A phenylalanine on the face of a helix, with an aspartate one turn along, marked this site on the tyrosine specific protein phosphatases domain-containing protein of Mycobacterium simiae. The binder was an 83-residue minibinder. All structures and effects on binding described here came from computer predictions, not from measurements.

Target sequence: MVALITRIVKADNSFSYDPELLTPVQHPHDDGVWLGDISALGRVPSGVDVVLTLCRVNDDDLPRGIEQIDIRLIDDIDPDADPNLDFVLTDTVRLIEQLRTEGRTVLLRCVACQSRTPTVAALYGARKQNISGLLALQNITSVLPGAWPNSDFRKAIKRLAP

Starting binder: GRTPEERVTRFANQLLAWIAARLERPGGRMTPSVAITATEGLALVVRIAREEGAEYLLDRLVARSRLARYPAALEIYRELRRQ

Computed backbone of the complex, before any changes:
Amino acid sequence: MVALITRIVKADNSFSYDPELLTPVQHPHDDGVWLGDISALGRVPSGVDVVLTLCRVNDDDLPRGIEQIDIRLIDDIDPDADPNLDFVLTDTVRLIEQLRTEGRTVLLRCVACQSRTPTVAALYGARKQNISGLLALQNITSVLPGAWPNSDFRKAIKRLAP
Amino acid sequence: GRTPEERVTRFANQLLAWIAARLERPGGRMTPSVAITATEGLALVVRIAREEGAEYLLDRLVARSRLARYPAALEIYRELRRQ
């Protein structure tokens, strides 16, 4: 059933098919980082001034004064270029760190907030708290019970934050 | 599958575009964070191209990319090529 939900995000079929869309939640280790799914733009938390989108989505309208950073290159990374995954994940975390240092409040989102968003959130939390990536992922799951990164992302978490 | 040249071209174009996008963000400058991005990303591009025997393609790929608009990034690229 989860796989069918992700297919509904196509432009013409809209997200009205998924009646239990996620309300954005704060990162357990940084209240200036919000975590959300594809529907998060209808529920942008107060104070968010940057949205980082980690997946391919149709065009979205943002409230005025909110920057959208398109990280869709993560979705377009050729699987045959596996070395790119670690660089892209690490650099996405670095970008979040830069934005937070600038005093920005960030909404991090992907389609279902199940795999990519929890992976990046775990890697960010691991660096911020100086803890292992898997422990950080446990902390993410406490606020996102549906967090279930795929096998490649779980391996990357172990590799990048041992 | 793809030849080494095709793999390197695809891989390098993706990373060069990623680095350029970081530079093109509002404010558009080589901050310390972006400099790390450029250094690590270009080092990865150079390393993979060397491993695949396709390093000879990189000057053309960089020159054709949006990254060529940023002299500071080109400087990082040239330094990494000398190593």

The binder initially met the site with two helices. From the first, Trp18 lay against that phenylalanine, target Phe87, and hydrogen-bonded to the aspartate, Asp91, while binder Arg22 formed a salt bridge with Asp91. The second helix ran past the target's Gln98, Arg94, Phe87 and Pro83. This design was the first running best.

Serine in place of Thr31, with tyrosine in place of Ile36, gave a predicted loss of binding. The shortened loop residue no longer grazed target Gln98. Tyr36 still lay against target Arg94, but binder Glu40 lost its salt bridge to that arginine, and binder Arg22 its hydrogen bond to Gln98. The bulky ring may have disturbed its neighbours, though neither substitution was tested alone.

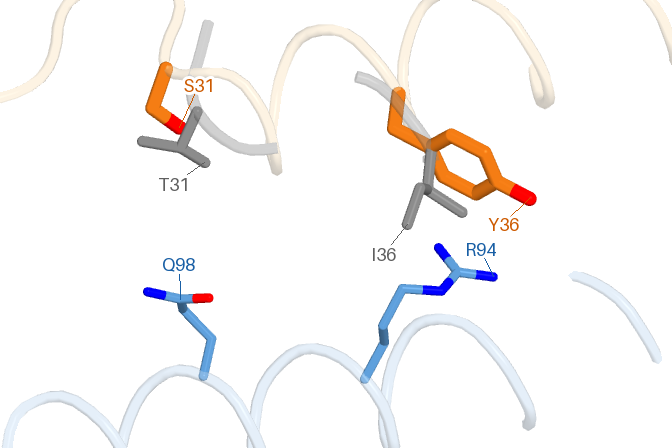
Tyrosine in place of Ile36 and serine in place of Thr31 near target Arg94 and Gln98, with old side chains gray, new ones orange and target residues blue. Each close-up shows one of several predicted models, with close polar atoms joined by dashes; the text counts only contacts that most of the models share.

With leucine in place of Ile36 and proline in place of Ile48, modelled binding was weaker than for the running best. Leu36 kept the contact with target Arg94, whereas Pro48 gave up the one with target Pro83. Proline also tends to disrupt helices, making it the likelier culprit.

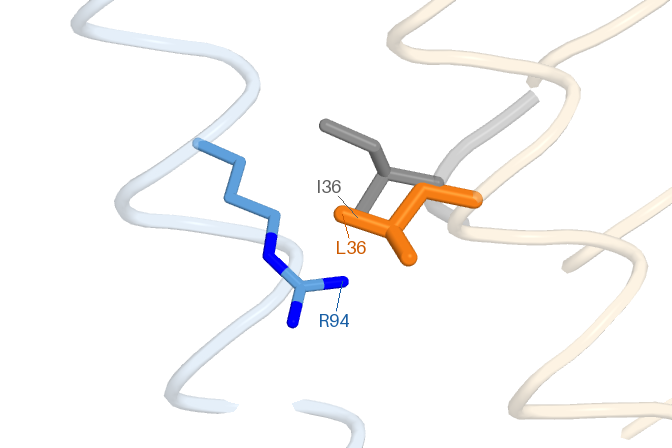
Leucine in place of Ile36, beside target Arg94.

Predicted affinity with arginine in place of Phe11 and alanine in place of Ile36 stood above that of the running best. Phe11 had rested against target Ala81 and Asn84; Arg11 hydrogen-bonded to Asn84 through its backbone. Ala36 still reached target Arg94, while binder Arg2 lost a salt bridge to target Asp78. A positive charge plausibly suited this aspartate-rich loop, but the credit could not be divided. Both substitutions were carried forward.

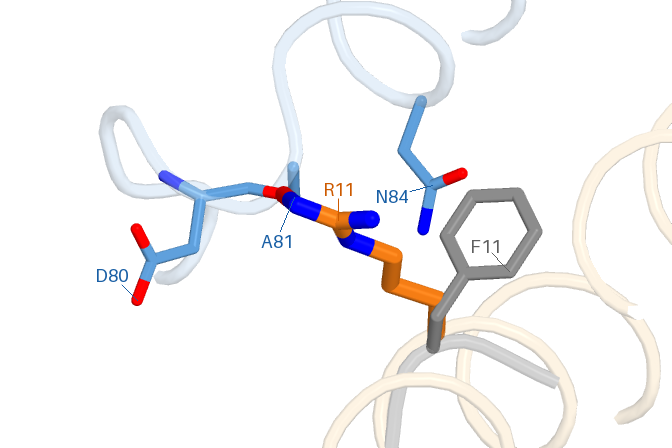
Arginine in place of Phe11, near target Asp80, Ala81 and Asn84.

With asparagine in place of Trp18 and serine in place of Arg25, the binder was expected to bind far less tightly. The tryptophan had covered the target's Ile71, Leu73, Phe87 and Val88 while bonding to Asp91. Asn18 instead met target Arg72, and the binder moved on the surface. Ser25 also lacked the arginine's salt bridges to target Glu67 and Glu102, so hydrophobic and charged contacts disappeared together.

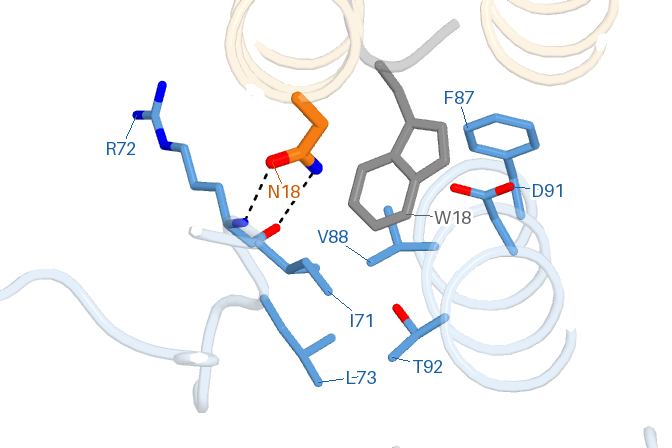
Asparagine in place of Trp18, with target residues including Ile71, Arg72, Phe87 and Asp91.

Asparagine in place of Gly41 greatly weakened predicted binding. The glycine, in the second helix, had only brushed target Phe87, and the variant could not be placed reliably on the target. Probably the helix approached too closely here to leave room for asparagine.

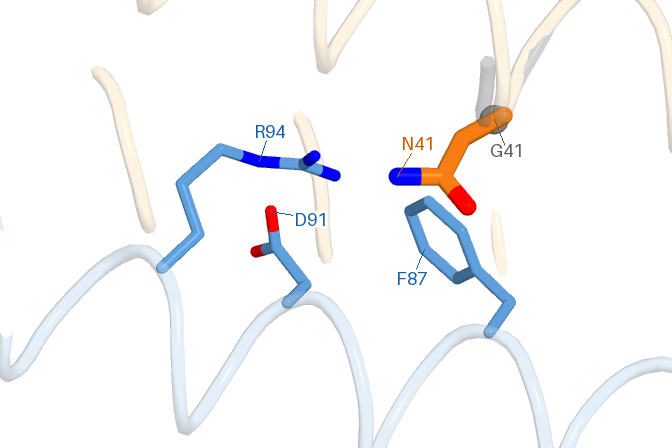
Asparagine in place of Gly41, laid onto the earlier design's pose near target Phe87, Asp91 and Arg94.

For alanine in place of Gly1, the prediction was that binding held about steady. Neither residue made a lasting contact from the binder's tip. Elsewhere, binder Ser33 and Ala36 lost packing against target Gln98 and Arg94, without evident cost. Gly1 stayed.

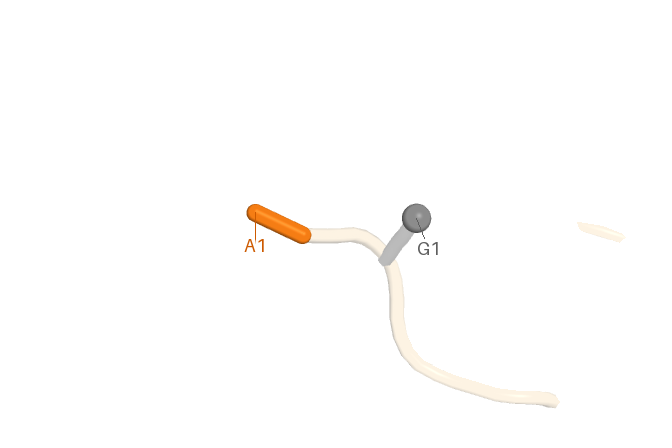
Alanine in place of Gly1, with the old binder laid onto the new pose and no target residue close enough to draw.

Giving the binder glutamate in place of Pro26 resulted in a predicted improvement in binding. The proline, late in the first helix, had no persistent partner by then. Glu26 hydrogen-bonded to target Gln98, which apparently outweighed any repulsion from nearby target Glu102; removing a helical proline may also have helped. This variant became the running best.

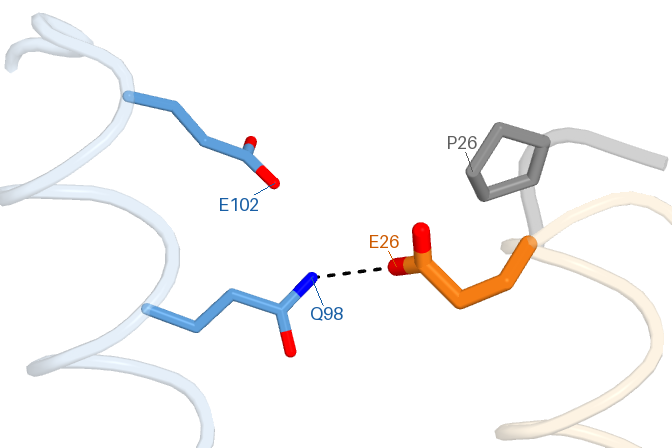
Glutamate in place of Pro26, near target Gln98 and Glu102.

With alanine in place of Arg10, computed binding was about the same as for the running best. A salt bridge to target Asp82 vanished with nothing to replace it, suggesting that this ion pair contributed little. Arg10 was retained.

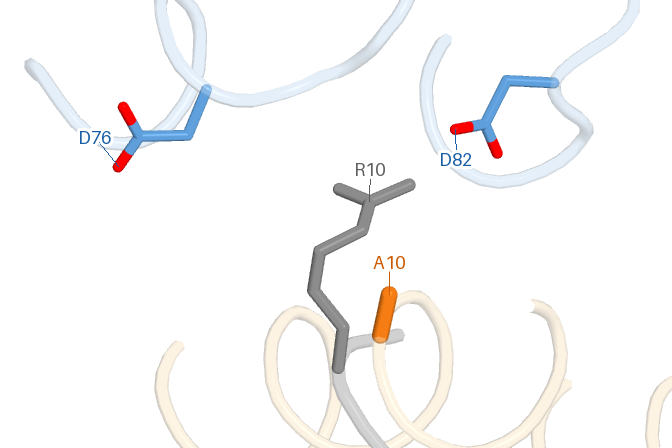
Alanine in place of Arg10, near target Asp76 and Asp82.

Modelled affinity with isoleucine in place of Thr31 and aspartate in place of Glu40 rose above that of the running best. Ile31 settled against target Gln98, where threonine had made no regular contact. Asp40 preserved both the contact with target Phe87 and the salt bridge to Arg94. Binder Thr37 gained a hydrogen bond to Arg94, and binder Arg10 one to the backbone of target Asp76. The shorter acid may have allowed a snugger fit, but either substitution could have been responsible. Both were kept.

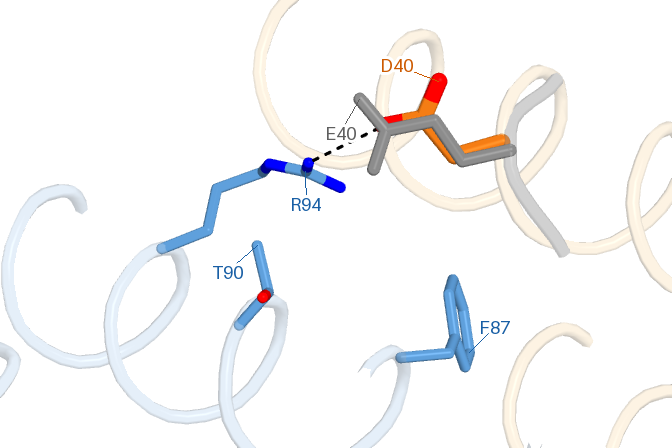
Aspartate in place of Glu40, near target Phe87, Thr90 and Arg94.

With valine in place of Trp18 and histidine in place of Arg22, much looser binding was expected. Valine, though hydrophobic, only skimmed target Phe87 and Asp91. His22 hydrogen-bonded to Asp91, but lacked the arginine's salt bridge and its reach to target Leu95 and Gln98. The binder shifted, and its Arg10 lost hold of target Asp76 and Asp82. Both replacements were probably too short.

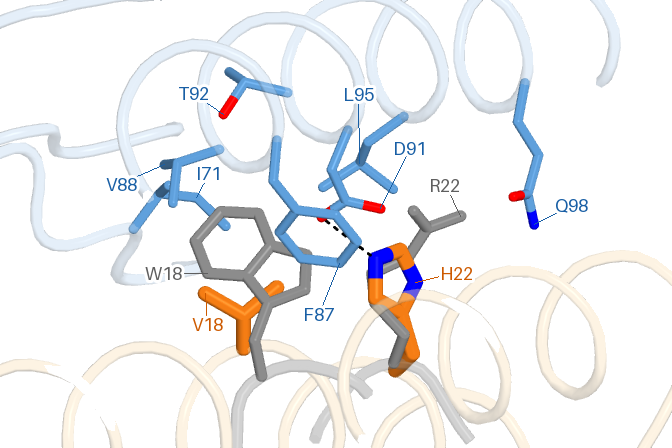
Valine in place of Trp18 and histidine in place of Arg22, with target residues including Phe87, Asp91, Leu95 and Gln98.

Arginine in place of Trp18, together with tyrosine in place of Ser33, sharply weakened modelled binding. No dependable arrangement of the complex emerged, so new contacts could not be read. A charged chain would be a poor substitute for a flat ring on the target's hydrophobic patch, and tyrosine might have crowded target Gln98, to which the serine had hydrogen-bonded.

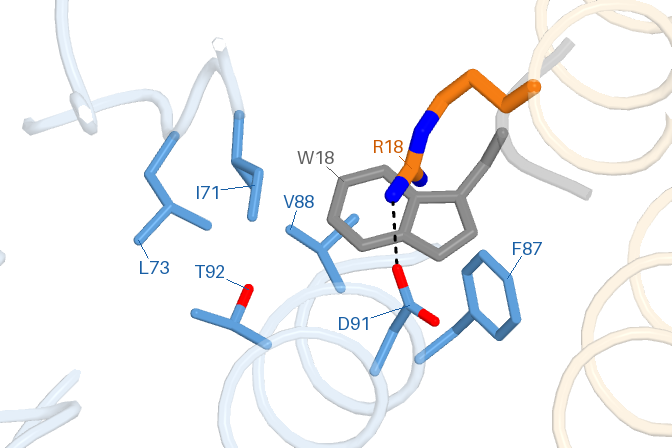
Arginine in place of Trp18, with target residues including Ile71, Leu73, Phe87 and Asp91.

For glutamate in place of Arg10, the forecast was that binding stayed much as before. Position 10 lost its links to target Asp76 and Asp82, and binder Arg11 lost its own salt bridge to Asp82. As with alanine, these interactions seemed dispensable, even with the charge reversed. The running best was unchanged.

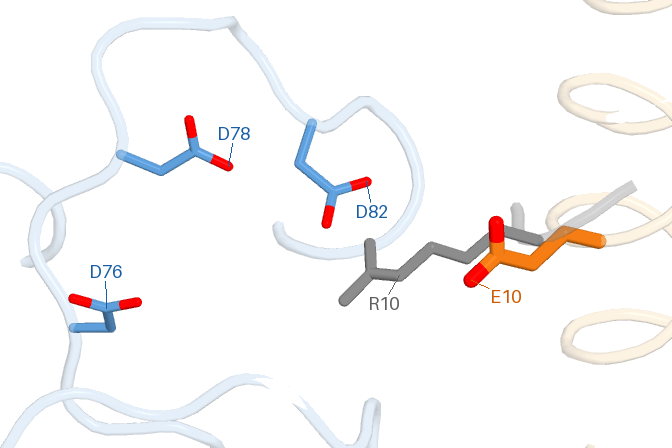
Glutamate in place of Arg10, near target Asp76, Asp78 and Asp82.

When the binder took on histidine in place of Ile31 and aspartate in place of Thr37, the result was a large predicted loss of binding. The complex was too uncertain to assign contacts. Ile31 had touched target Gln98, and Thr37 had hydrogen-bonded to target Asp91 and Arg94. Aspartate would have set a negative charge against Asp91, a plausible cause, although the histidine could not be excluded.

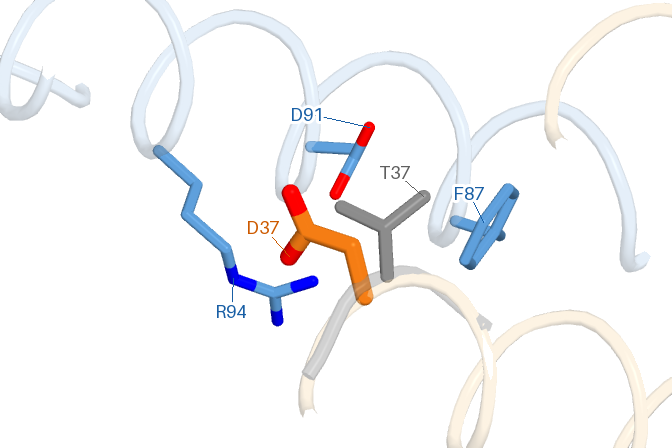
Aspartate in place of Thr37, laid onto the earlier design's pose near target Phe87, Asp91 and Arg94.

With valine in place of Leu44, predicted binding roughly matched that of the running best. Leucine had sat against target Pro83 and Phe87, whereas valine made only glancing contact with these and Asn84. This part of the second helix evidently tolerated a smaller hydrophobic group. Leu44 remained.

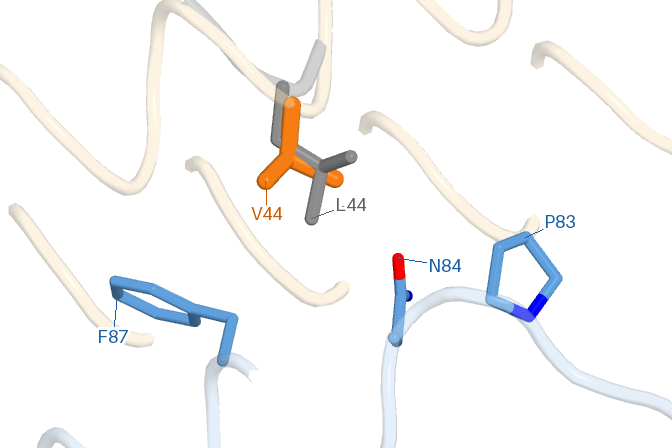
Valine in place of Leu44, near target Pro83, Asn84 and Phe87.

Computed affinity with phenylalanine in place of Leu15 and methionine in place of Arg22 fell far below that of the running best. The variant found no convincing position on the target. Methionine could not reproduce the salt bridge to target Asp91, and phenylalanine may have been too large where leucine had fitted against target Asn84 and Phe87.

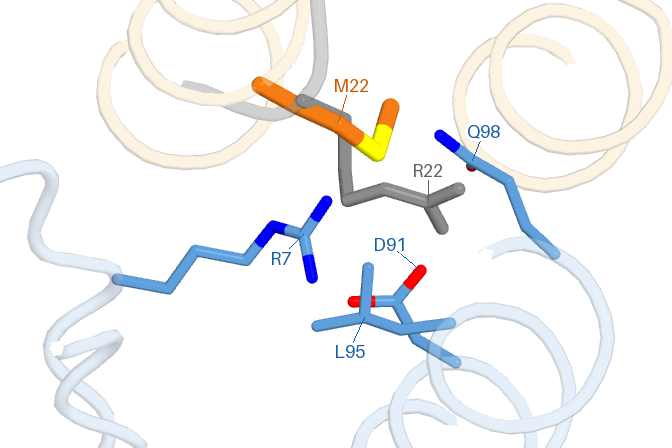
Methionine in place of Arg22, with target residues including Asp91, Leu95 and Gln98.

With glutamine in place of Arg11, the binder was expected to bind about as tightly. The salt bridge to target Asp82 disappeared, while contact with target Pro83 and the backbone hydrogen bond to Asn84 survived. A positive charge therefore seemed unnecessary here, which argued against charge as the reason for the earlier gain. Arg11 was left in place.

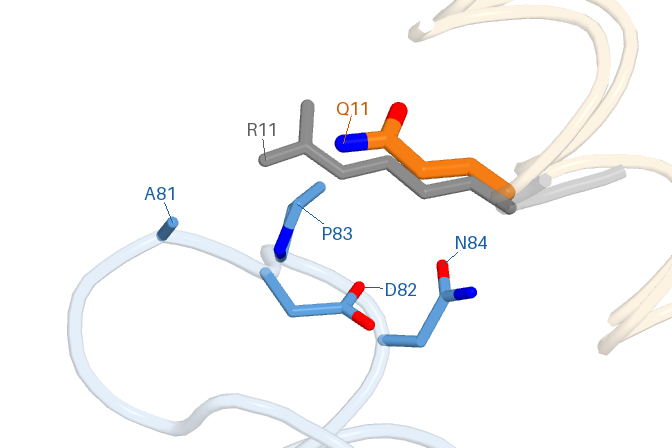
Glutamine in place of Arg11, near target Ala81, Asp82, Pro83 and Asn84.

The best design overall carried Arg11, Glu26, Ile31, Ala36 and Asp40. Its interface was modelled with confidence, and it was predicted to bind far better than the starting design.

Final binder: GRTPEERVTRRANQLLAWIAARLEREGGRMIPSVAATATDGLALVVRIAREEGAEYLLDRLVARSRLARYPAALEIYRELRRQ

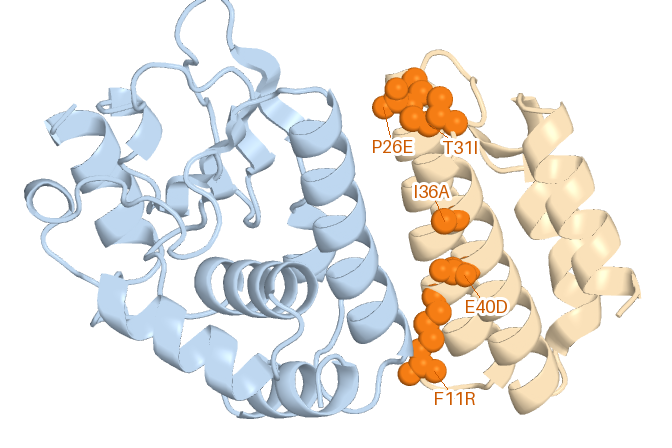
The final complex, with the target pale blue, the binder pale orange and side chains that differ from the start as orange spheres.

The predictions favored a binder centred on the target's Phe87 and Asp91. Tryptophan at binder position 18 covered the hydrophobic patch, and arginine at 22 paired with Asp91. Every variant replacing either fared much worse, though each carried a second substitution. Around this core, the favored binder residues were leucine at 15, glycine at 41, threonine at 37 between target Asp91 and Arg94, and alanine at 36 with aspartate at 40 beside Arg94. Target Gln98 was best served by a hydrogen-bonding glutamate at 26, accompanied by isoleucine at 31 and serine at 33.

The predictions discouraged asparagine at 41 and, less certainly, shortening 18, 22 or 25, adding bulk at 15, 33 or 36, and placing an acid at 37 or proline at 48. Position 44 accepted a smaller hydrophobic residue, and the salt bridges from 10 and 11 to the target's acidic loop appeared optional.